# Mutating a minibinder against an actinomycete TIR domain-containing protein

The target was a TIR domain-containing protein from Actinomycetes.

Target sequence: MVFGGAREALRKSAKLDSYDIFLSHSFRDAEIILGVKKILERSGRTVYVDWIEDAQLDRSSVTAETADLLRRRMKQSLSLVYAYSESSTTSKWMPWELGYFDGYRSGQSIGIMPLVSGPGVKPAGQEYLGLYPRVEELKSESGRLLPYVVRGPGDGTQWKSLEDLGRATSSFKRLANGR

Starting binder: MSIKGDYVVIGSKEDKDGIQTFELVKKKDLDNPDKSRIIDEGNVIRYQKKDKDGKWITIKEFYITSTEITIKD

Structure prediction before any mutation:
Amino acid sequence: MVFGGAREALRKSAKLDSYDIFLSHSFRDAEIILGVKKILERSGRTVYVDWIEDAQLDRSSVTAETADLLRRRMKQSLSLVYAYSESSTTSKWMPWELGYFDGYRSGQSIGIMPLVSGPGVKPAGQEYLGLYPRVEELKSESGRLLPYVVRGPGDGTQWKSLEDLGRATSSFKRLANGR
Amino acid sequence: MSIKGDYVVIGSKEDKDGIQTFELVKKKDLDNPDKSRIIDEGNVIRYQKKDKDGKWITIKEFYITSTEITIKD
């Protein structure tokens, strides 16, 4: 079997052979998603964004070819971050990506990252998204806001490193004073 | 997923306060660009374009949910 004989054109269009995060997002958020990608990269994560990483492929329509490509990129990704916004509620692909990824890896590999309209605004909930932890910013020891995997309320907010999203042996930690 | 991702990042900078700015140009317009930018101010991301007078106007913004508590990481 010729492993290196995969279609040369497809390989030339892909930036990496694997990713830490598949960033699922609405096309209506595309401009902002560059900022989200950069935020996630601050934690040392490699991030797949389809219009950035596969920019040379035509994605103007929903096709079997596009679905095959998205499946391949999800299989190359350790985790999925779901960029949840007002726009995401009407996305055709985002629920499909979420279901595929949950089935392929697990719900422990999925984080919901709320993108909200103002400080303190609570994201409007879709019930099934409550099955997954969130990706939210916390202040690190350095004083920087960085993304972490977060869940709660329970006995208070719990957190873990973003690099632990999709890692089977990772455990959540509690905030110092239960809050 | 996005089906309209046809921007190129042509520059970036970070100021003393840690605010990052990314300049974007549509691929079609590289020779005569109408510039736009992304500004990252920590917990808010803004997409901006220039108005007729050359002033940056926010077209779209999102806040990242954050907790004010410092963690030991």
């Amino acid at each position: 079997m010729v492993f290196g004989g995969a279609r040369e054109a497809l390989r030339k269009s892909a930036k990496l052979d694997s990713y830490d995060i598949f960033l699922s997002h609405s096309f209506r958020d595309a401009e902002i998603i560059l900022g989200v990608k950069k935020i996630l990269e601050r934690s040392g994560r490699t991030v797949y964004v389809d219009w950035i990483e596969d920019a040379q492929l035509d994605r103007s329509s929903v096709t079997a070819e596009t679905a095959d490509l998205l499946r391949r990129r999800m299989k190359q990704s350790l985790s999925l971050v779901y960029a949840y916004s007002e726009s995401s509620t009407t996305s055709k692909w985002m629920p499909w990506e979420l279901g595929y990824f949950d089935g392929y890896r697990s719900g422990q590999s999925i984080g919901i990252m709320p993108l909200v309209s103002g400080p303190g605004v609570k994201p409007a909930g879709q019930e099934y998204l409550g099955l997954y932890p969130r990706v939210e910013e916390l202040k690190s020891e350095s004083g920087r806001l960085l993304p972490y995997v977060v869940r709660g309320p329970g006995d208070g907010t719990q957190w873990k490193s973003l690099e632990d999203l999709g890692r089977a042996t990772s455990s959540f930690k509690r905030l110092a004073n239960g809050r | 997923m996005s089906i309209k991702g046809d921007y190129v990042v042509i520059g970036s900078k970070e100021d003393k306060d840690g605010i990052q700015t990314f300049e974007l140009v549509k691929k079609k317009d590289l020779d005569n660009p109408d510039k736009s930018r992304i500004i990252d101010e920590g917990n808010v991301i803004r997409y901006q374009k220039k108005d007729k007078d050359g002033k940056w106007i926010t077209i779209k913004e999102f806040y990242i949910t954050s907790t004010e508590i410092t963690i030991k990481d």

All structures and binding effects here were predicted, and experiments might show something different.

## 1. L24V/T70L

With L24V/T70L built in, the binder was predicted to be a looser partner than the starting design, which remained the running best. On strand 2, the shorter V24 still met target L34, and on strand 6, L70 lay against target K139 as threonine had. These similar contacts did not explain the loss.

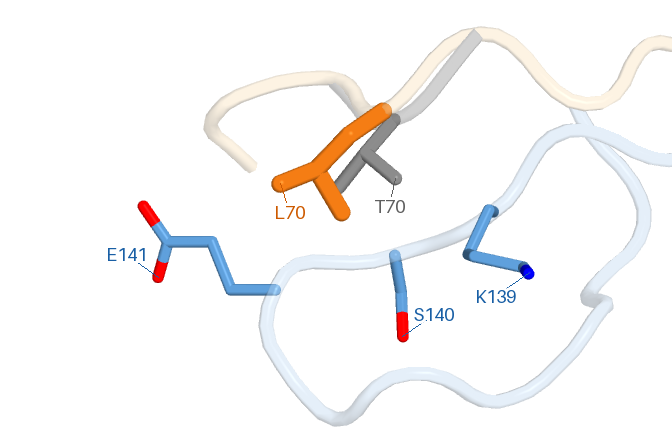
T70L beside target K139, S140 and E141, with the old side chain gray, the new one orange and target residues blue. Dashes in these pictures mark polar contacts in a single prediction; the text goes by what most predictions agree on, which may be fewer bonds.

## 2. K27F/D73K

Carrying K27F/D73K, the binder was expected to bind far less readily, and could not be placed reliably. Its loop residue K27 had only grazed target A55, whereas its terminal D73 had rested on target W159 and hydrogen-bonded to Y148 and the E141 backbone. Losing those bonds may have outweighed any relief of charge repulsion with target E141.

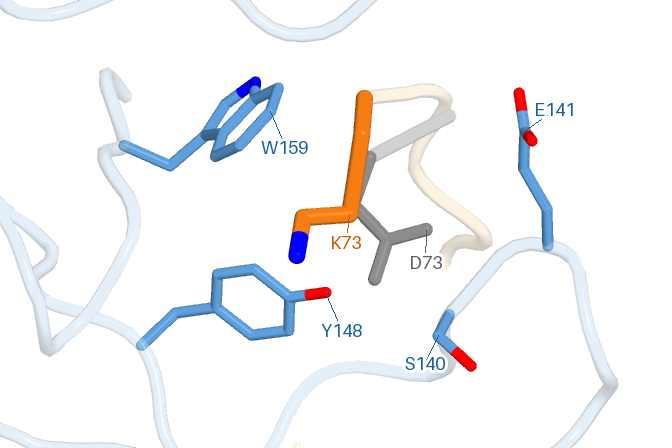
D73K with target S140, E141, Y148 and W159.

## 3. F62Y/T65A

F62Y/T65A was computed to bind more strongly and became the running best. On strand 5, Y62 kept the ring's packing against target I32, S85 and L115 and added a hydrogen bond to D29. In the following loop, A65 retained the backbone bond to target E137 and gained one to P114, perhaps because a smaller side chain let the chains approach. Either mutation could have supplied the gain.

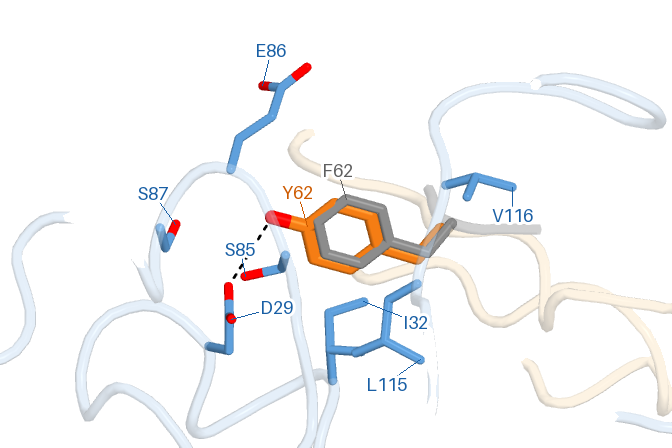
F62Y among target D29, I32, S85 and L115.

## 4. Y7L/T70H

Introducing Y7L/T70H left predicted affinity about unchanged, so neither mutation was kept. On strand 1, Y7 had touched target L34 and W51, while leucine touched E31 and W51, suggesting that an aliphatic group could serve here. Binder H70 simply took over the contact with target K139.

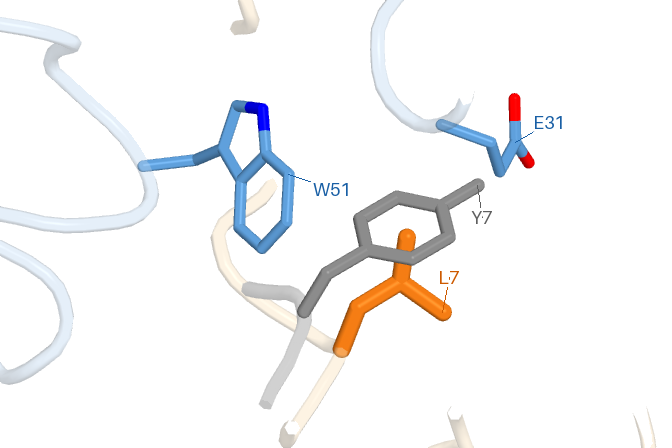
Y7L near target E31 and W51, with the old binder superposed on the new pose.

## 5. L24I/Y47K

The L24I/Y47K mutant bound less readily in the model and was set aside. Binder I24 kept target L34 but lost K38, while K47, on strand 4, added a salt bridge to target E31, which tyrosine had only packed against. However, the binder shifted, and its K60 lost hold of target R28, D29 and I32. The new charge pair apparently did not compensate.

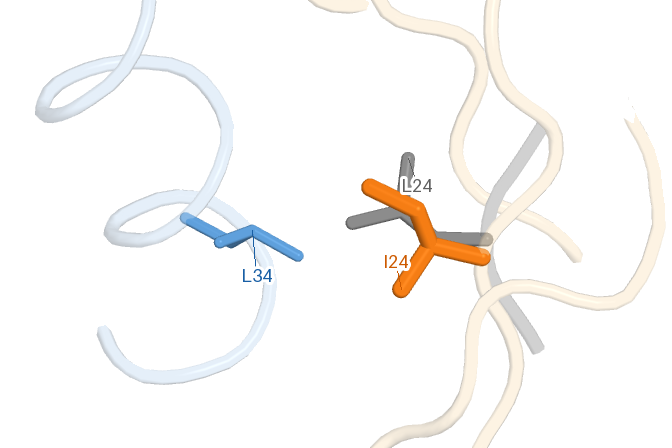
L24I against target L34, with the old binder superposed on the new pose.

## 6. I45S/I71M

I45S/I71M was predicted to bind far more weakly than the running best, with no dependable complex. On strand 4, I45 had covered target I32, G35, V36 and I39, a nonpolar helix face poorly suited to serine. On strand 6, I71 had nestled against target L138, Y148 and W159. With both hydrophobic sites altered, the damage could not be apportioned.

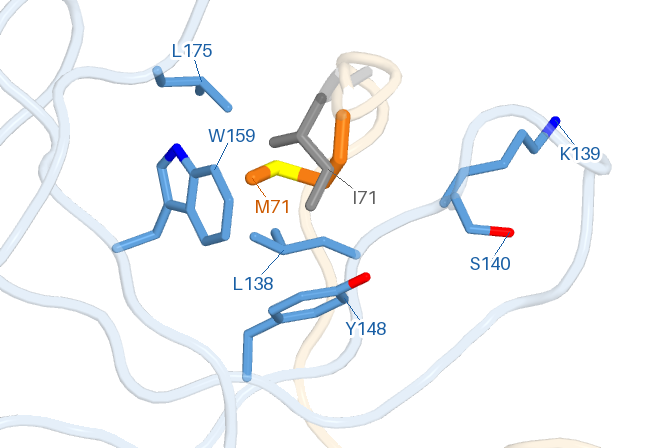
I71M beside target L138, Y148 and W159.

## 7. I3L/I45W

Engineering in I3L/I45W gave a much looser predicted partner, whose placement was uncertain. Binder I3, in the N-terminal loop, had merely brushed target W51, making I45W the likelier cause. Tryptophan is hydrophobic, but was probably too bulky to sit against the target helix around G35.

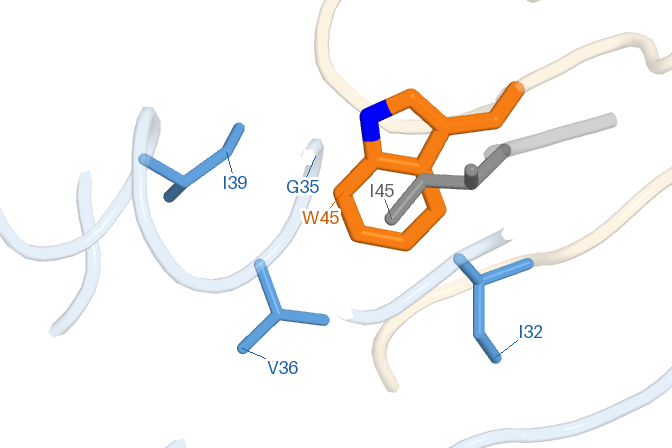
I45W facing target I32, G35, V36 and I39.

## 8. D6N/I45R

With D6N/I45R, the binder was expected to engage far less readily, and again no trustworthy pose emerged. Its loop residue D6 had scarcely reached target I52, while arginine put a long, charged side chain where I45 had met the nonpolar helix. Together, the serine, tryptophan and arginine mutants suggested that both size and hydrophobicity mattered, though each carried a second mutation.

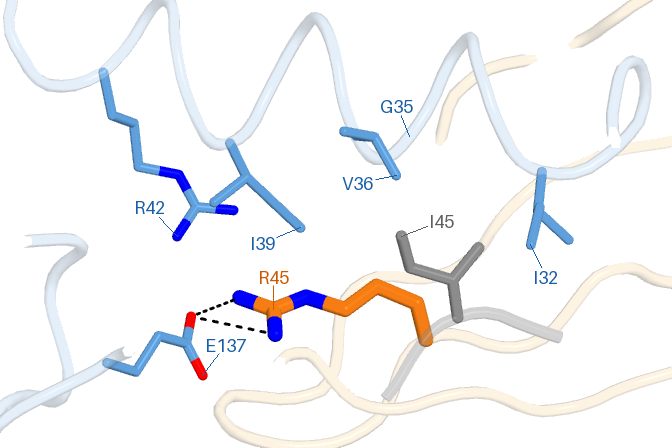
I45R with target I32, G35, V36, I39, R42 and E137.

## 9. I3R/I69K

I3R/I69K was computed to bind about as strongly as the running best and was not retained. Binder R3 found no lasting partner. On strand 6, K69 still leaned on target L175, presumably through its aliphatic stem, but lacked isoleucine's backbone bond to target K139. The pose shifted, parting binder Y7 from target W51 and binder I64 from target I39, at little apparent cost.

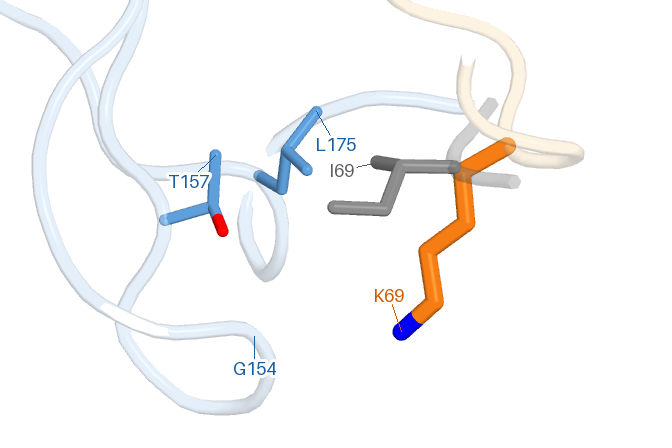
I69K near target G154, T157 and L175.

## 10. K4S/T70I

Building in K4S/T70I made an essentially unchanged partner in the prediction, and the running best stood. Binder K4, in the N-terminal loop, had contacted target A55, and binder T70 had contacted target K139. Their replacements only skimmed the surface, implying that neither original contact contributed much.

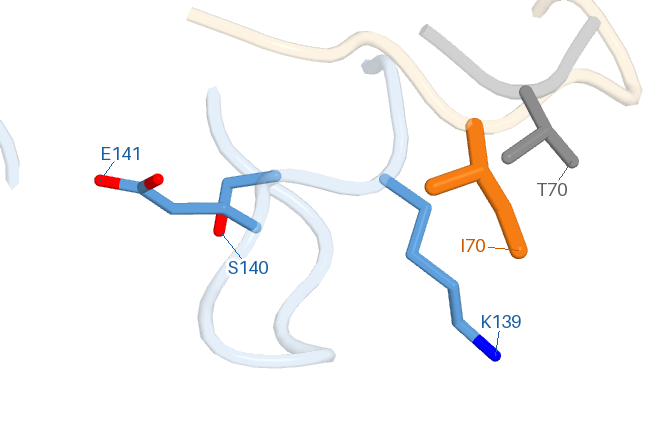
T70I alongside target K139, S140 and E141.

## 11. Y63K/I69K

Bearing Y63K/I69K, the binder was predicted to bind much less readily and had no well-defined pose. On strand 5, Y63 had lain over target S117, G118 and P119 while its backbone paired with V116. Because I69K had been tolerated in mutant 9, suspicion fell on Y63K, or on the combination. Lysine may have been a poor cover for this target loop.

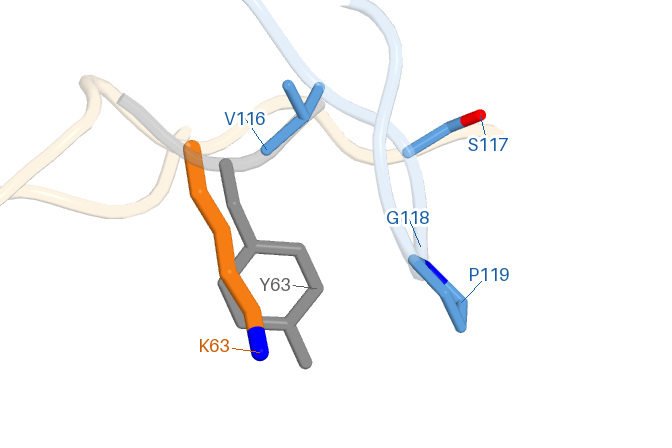
Y63K beside target V116, S117, G118 and P119.

## 12. K26R/Y47V

K26R/Y47V bound far more weakly than the running best in the model, leaving its position unresolved. Both original residues had engaged target E31, K26 through a salt bridge from strand 2 and Y47 through packing. Arginine preserves charge whereas valine sacrifices reach, so Y47V seemed the likelier cause, although it was not isolated.

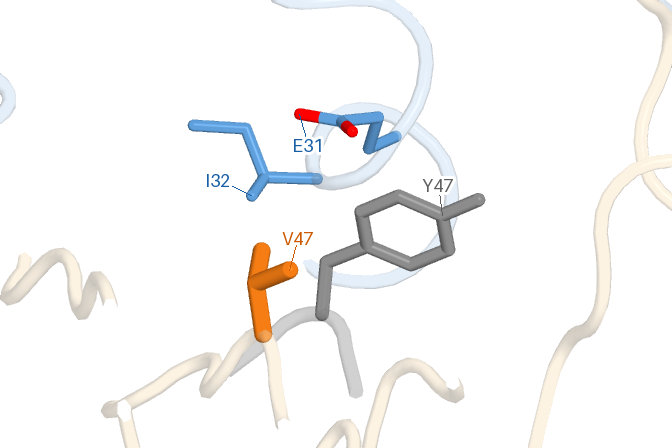
Y47V next to target E31 and I32.

## 13. K27F/D40V

Adding K27F/D40V produced a tighter predicted partner, and both mutations were carried forward. Binder F27 met target L10, as lysine had in the running best. On strand 3, D40V exchanged a salt bridge with target R42 for packing against I39. Both changes plausibly improved the match to nonpolar surfaces. The tolerance of K27F here also pointed to D73K as the problem in mutant 2.

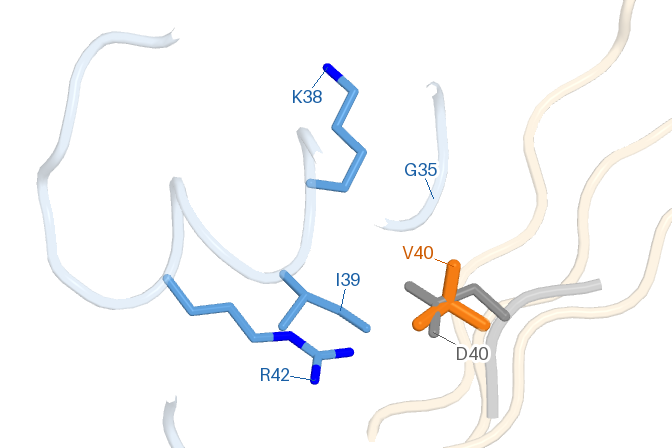
D40V with target G35, K38, I39 and R42.

## 14. Y63M/I64Y

With Y63M/I64Y, the binder was expected to bind much as before, and the pair was not adopted. M63 preserved the backbone bond to target V116 and the packing on G118 and P119, so a ring seemed dispensable. Its strand 5 neighbour Y64 kept target I39, M113 and E137 and also reached V135, E136 and P147. Losses elsewhere, including the salt bridge from binder K60 to target D29, may have offset that broader contact.

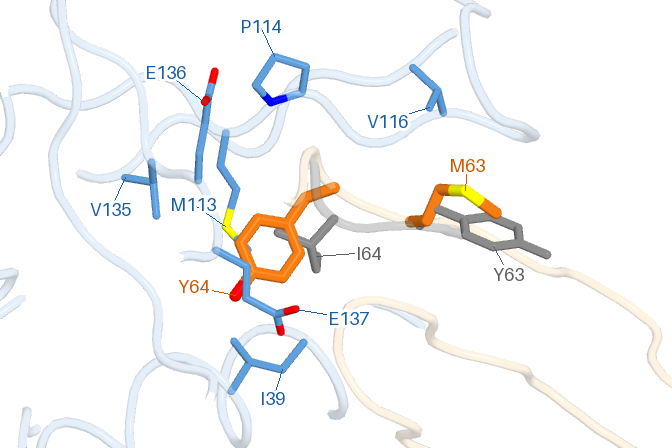
Y63M/I64Y among target I39, M113, V116, V135, E136 and E137.

## 15. D17N/I38V

D17N/I38V was predicted to bind more strongly than the running best and replaced it. Binder loop position 17 made no persistent contact before or after, and V38, on strand 3, touched target E31 and L34 as isoleucine had. Binder V40 gained contact with target G35, and binder T70 with target K139. A subtle reseating was possible, but the contacts gave no clear explanation.

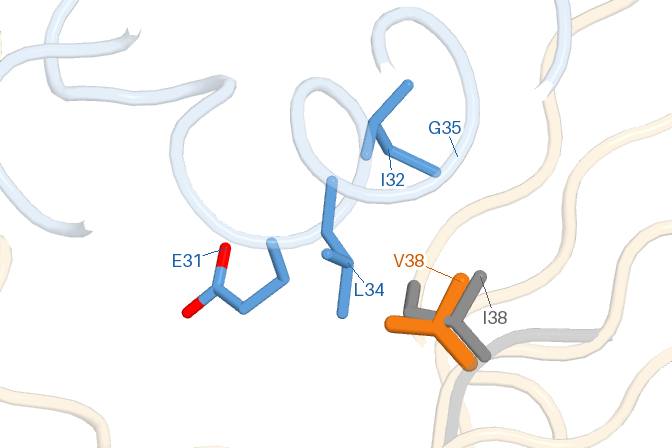
I38V against target E31, I32, L34 and G35.

## The final design and what the target wants

The best design carried D17N/K27F/I38V/D40V/F62Y/T65A and was predicted to bind far better than the start, with a confidently modelled interface.

Final sequence: MSIKGDYVVIGSKEDKNGIQTFELVKFKDLDNPDKSRVIVEGNVIRYQKKDKDGKWITIKEYYIASTEITIKD

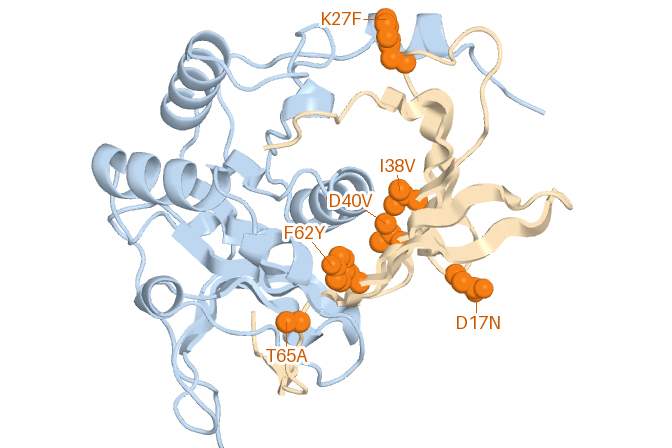
The final complex, with the target pale blue, the binder pale orange and side chains differing from the start as orange spheres.

The predictions favored compact hydrophobic side chains along the target helix from E31 to I39: isoleucine at binder position 45, with valines at 38 and 40. Nearby, the best design kept Y47 against target E31 and K60 paired with target D29, and placed F27 on target L10.

They also favored backbone pairing from binder positions 63 to 71 with target P114, V116, E137, K139 and E141. Around that stretch, the preferred binder had tyrosine at 62 together with alanine at 65, although the Y62 hydrogen bond to target D29 was absent from the final model. Position 63 suited a sizeable uncharged residue, tyrosine or methionine, while binder I71 and D73 supplied packing and hydrogen bonding around target Y148 and W159. Binder positions 3, 4, 7 and 64 appeared more forgiving.

With the caveat that mutations always came in pairs, the predictions argued against polar or oversized residues at binder position 45, lysine at 63 or 73, and valine or lysine at 47. An added salt bridge or a broader contact did not guarantee better predicted binding when existing contacts were lost along the way.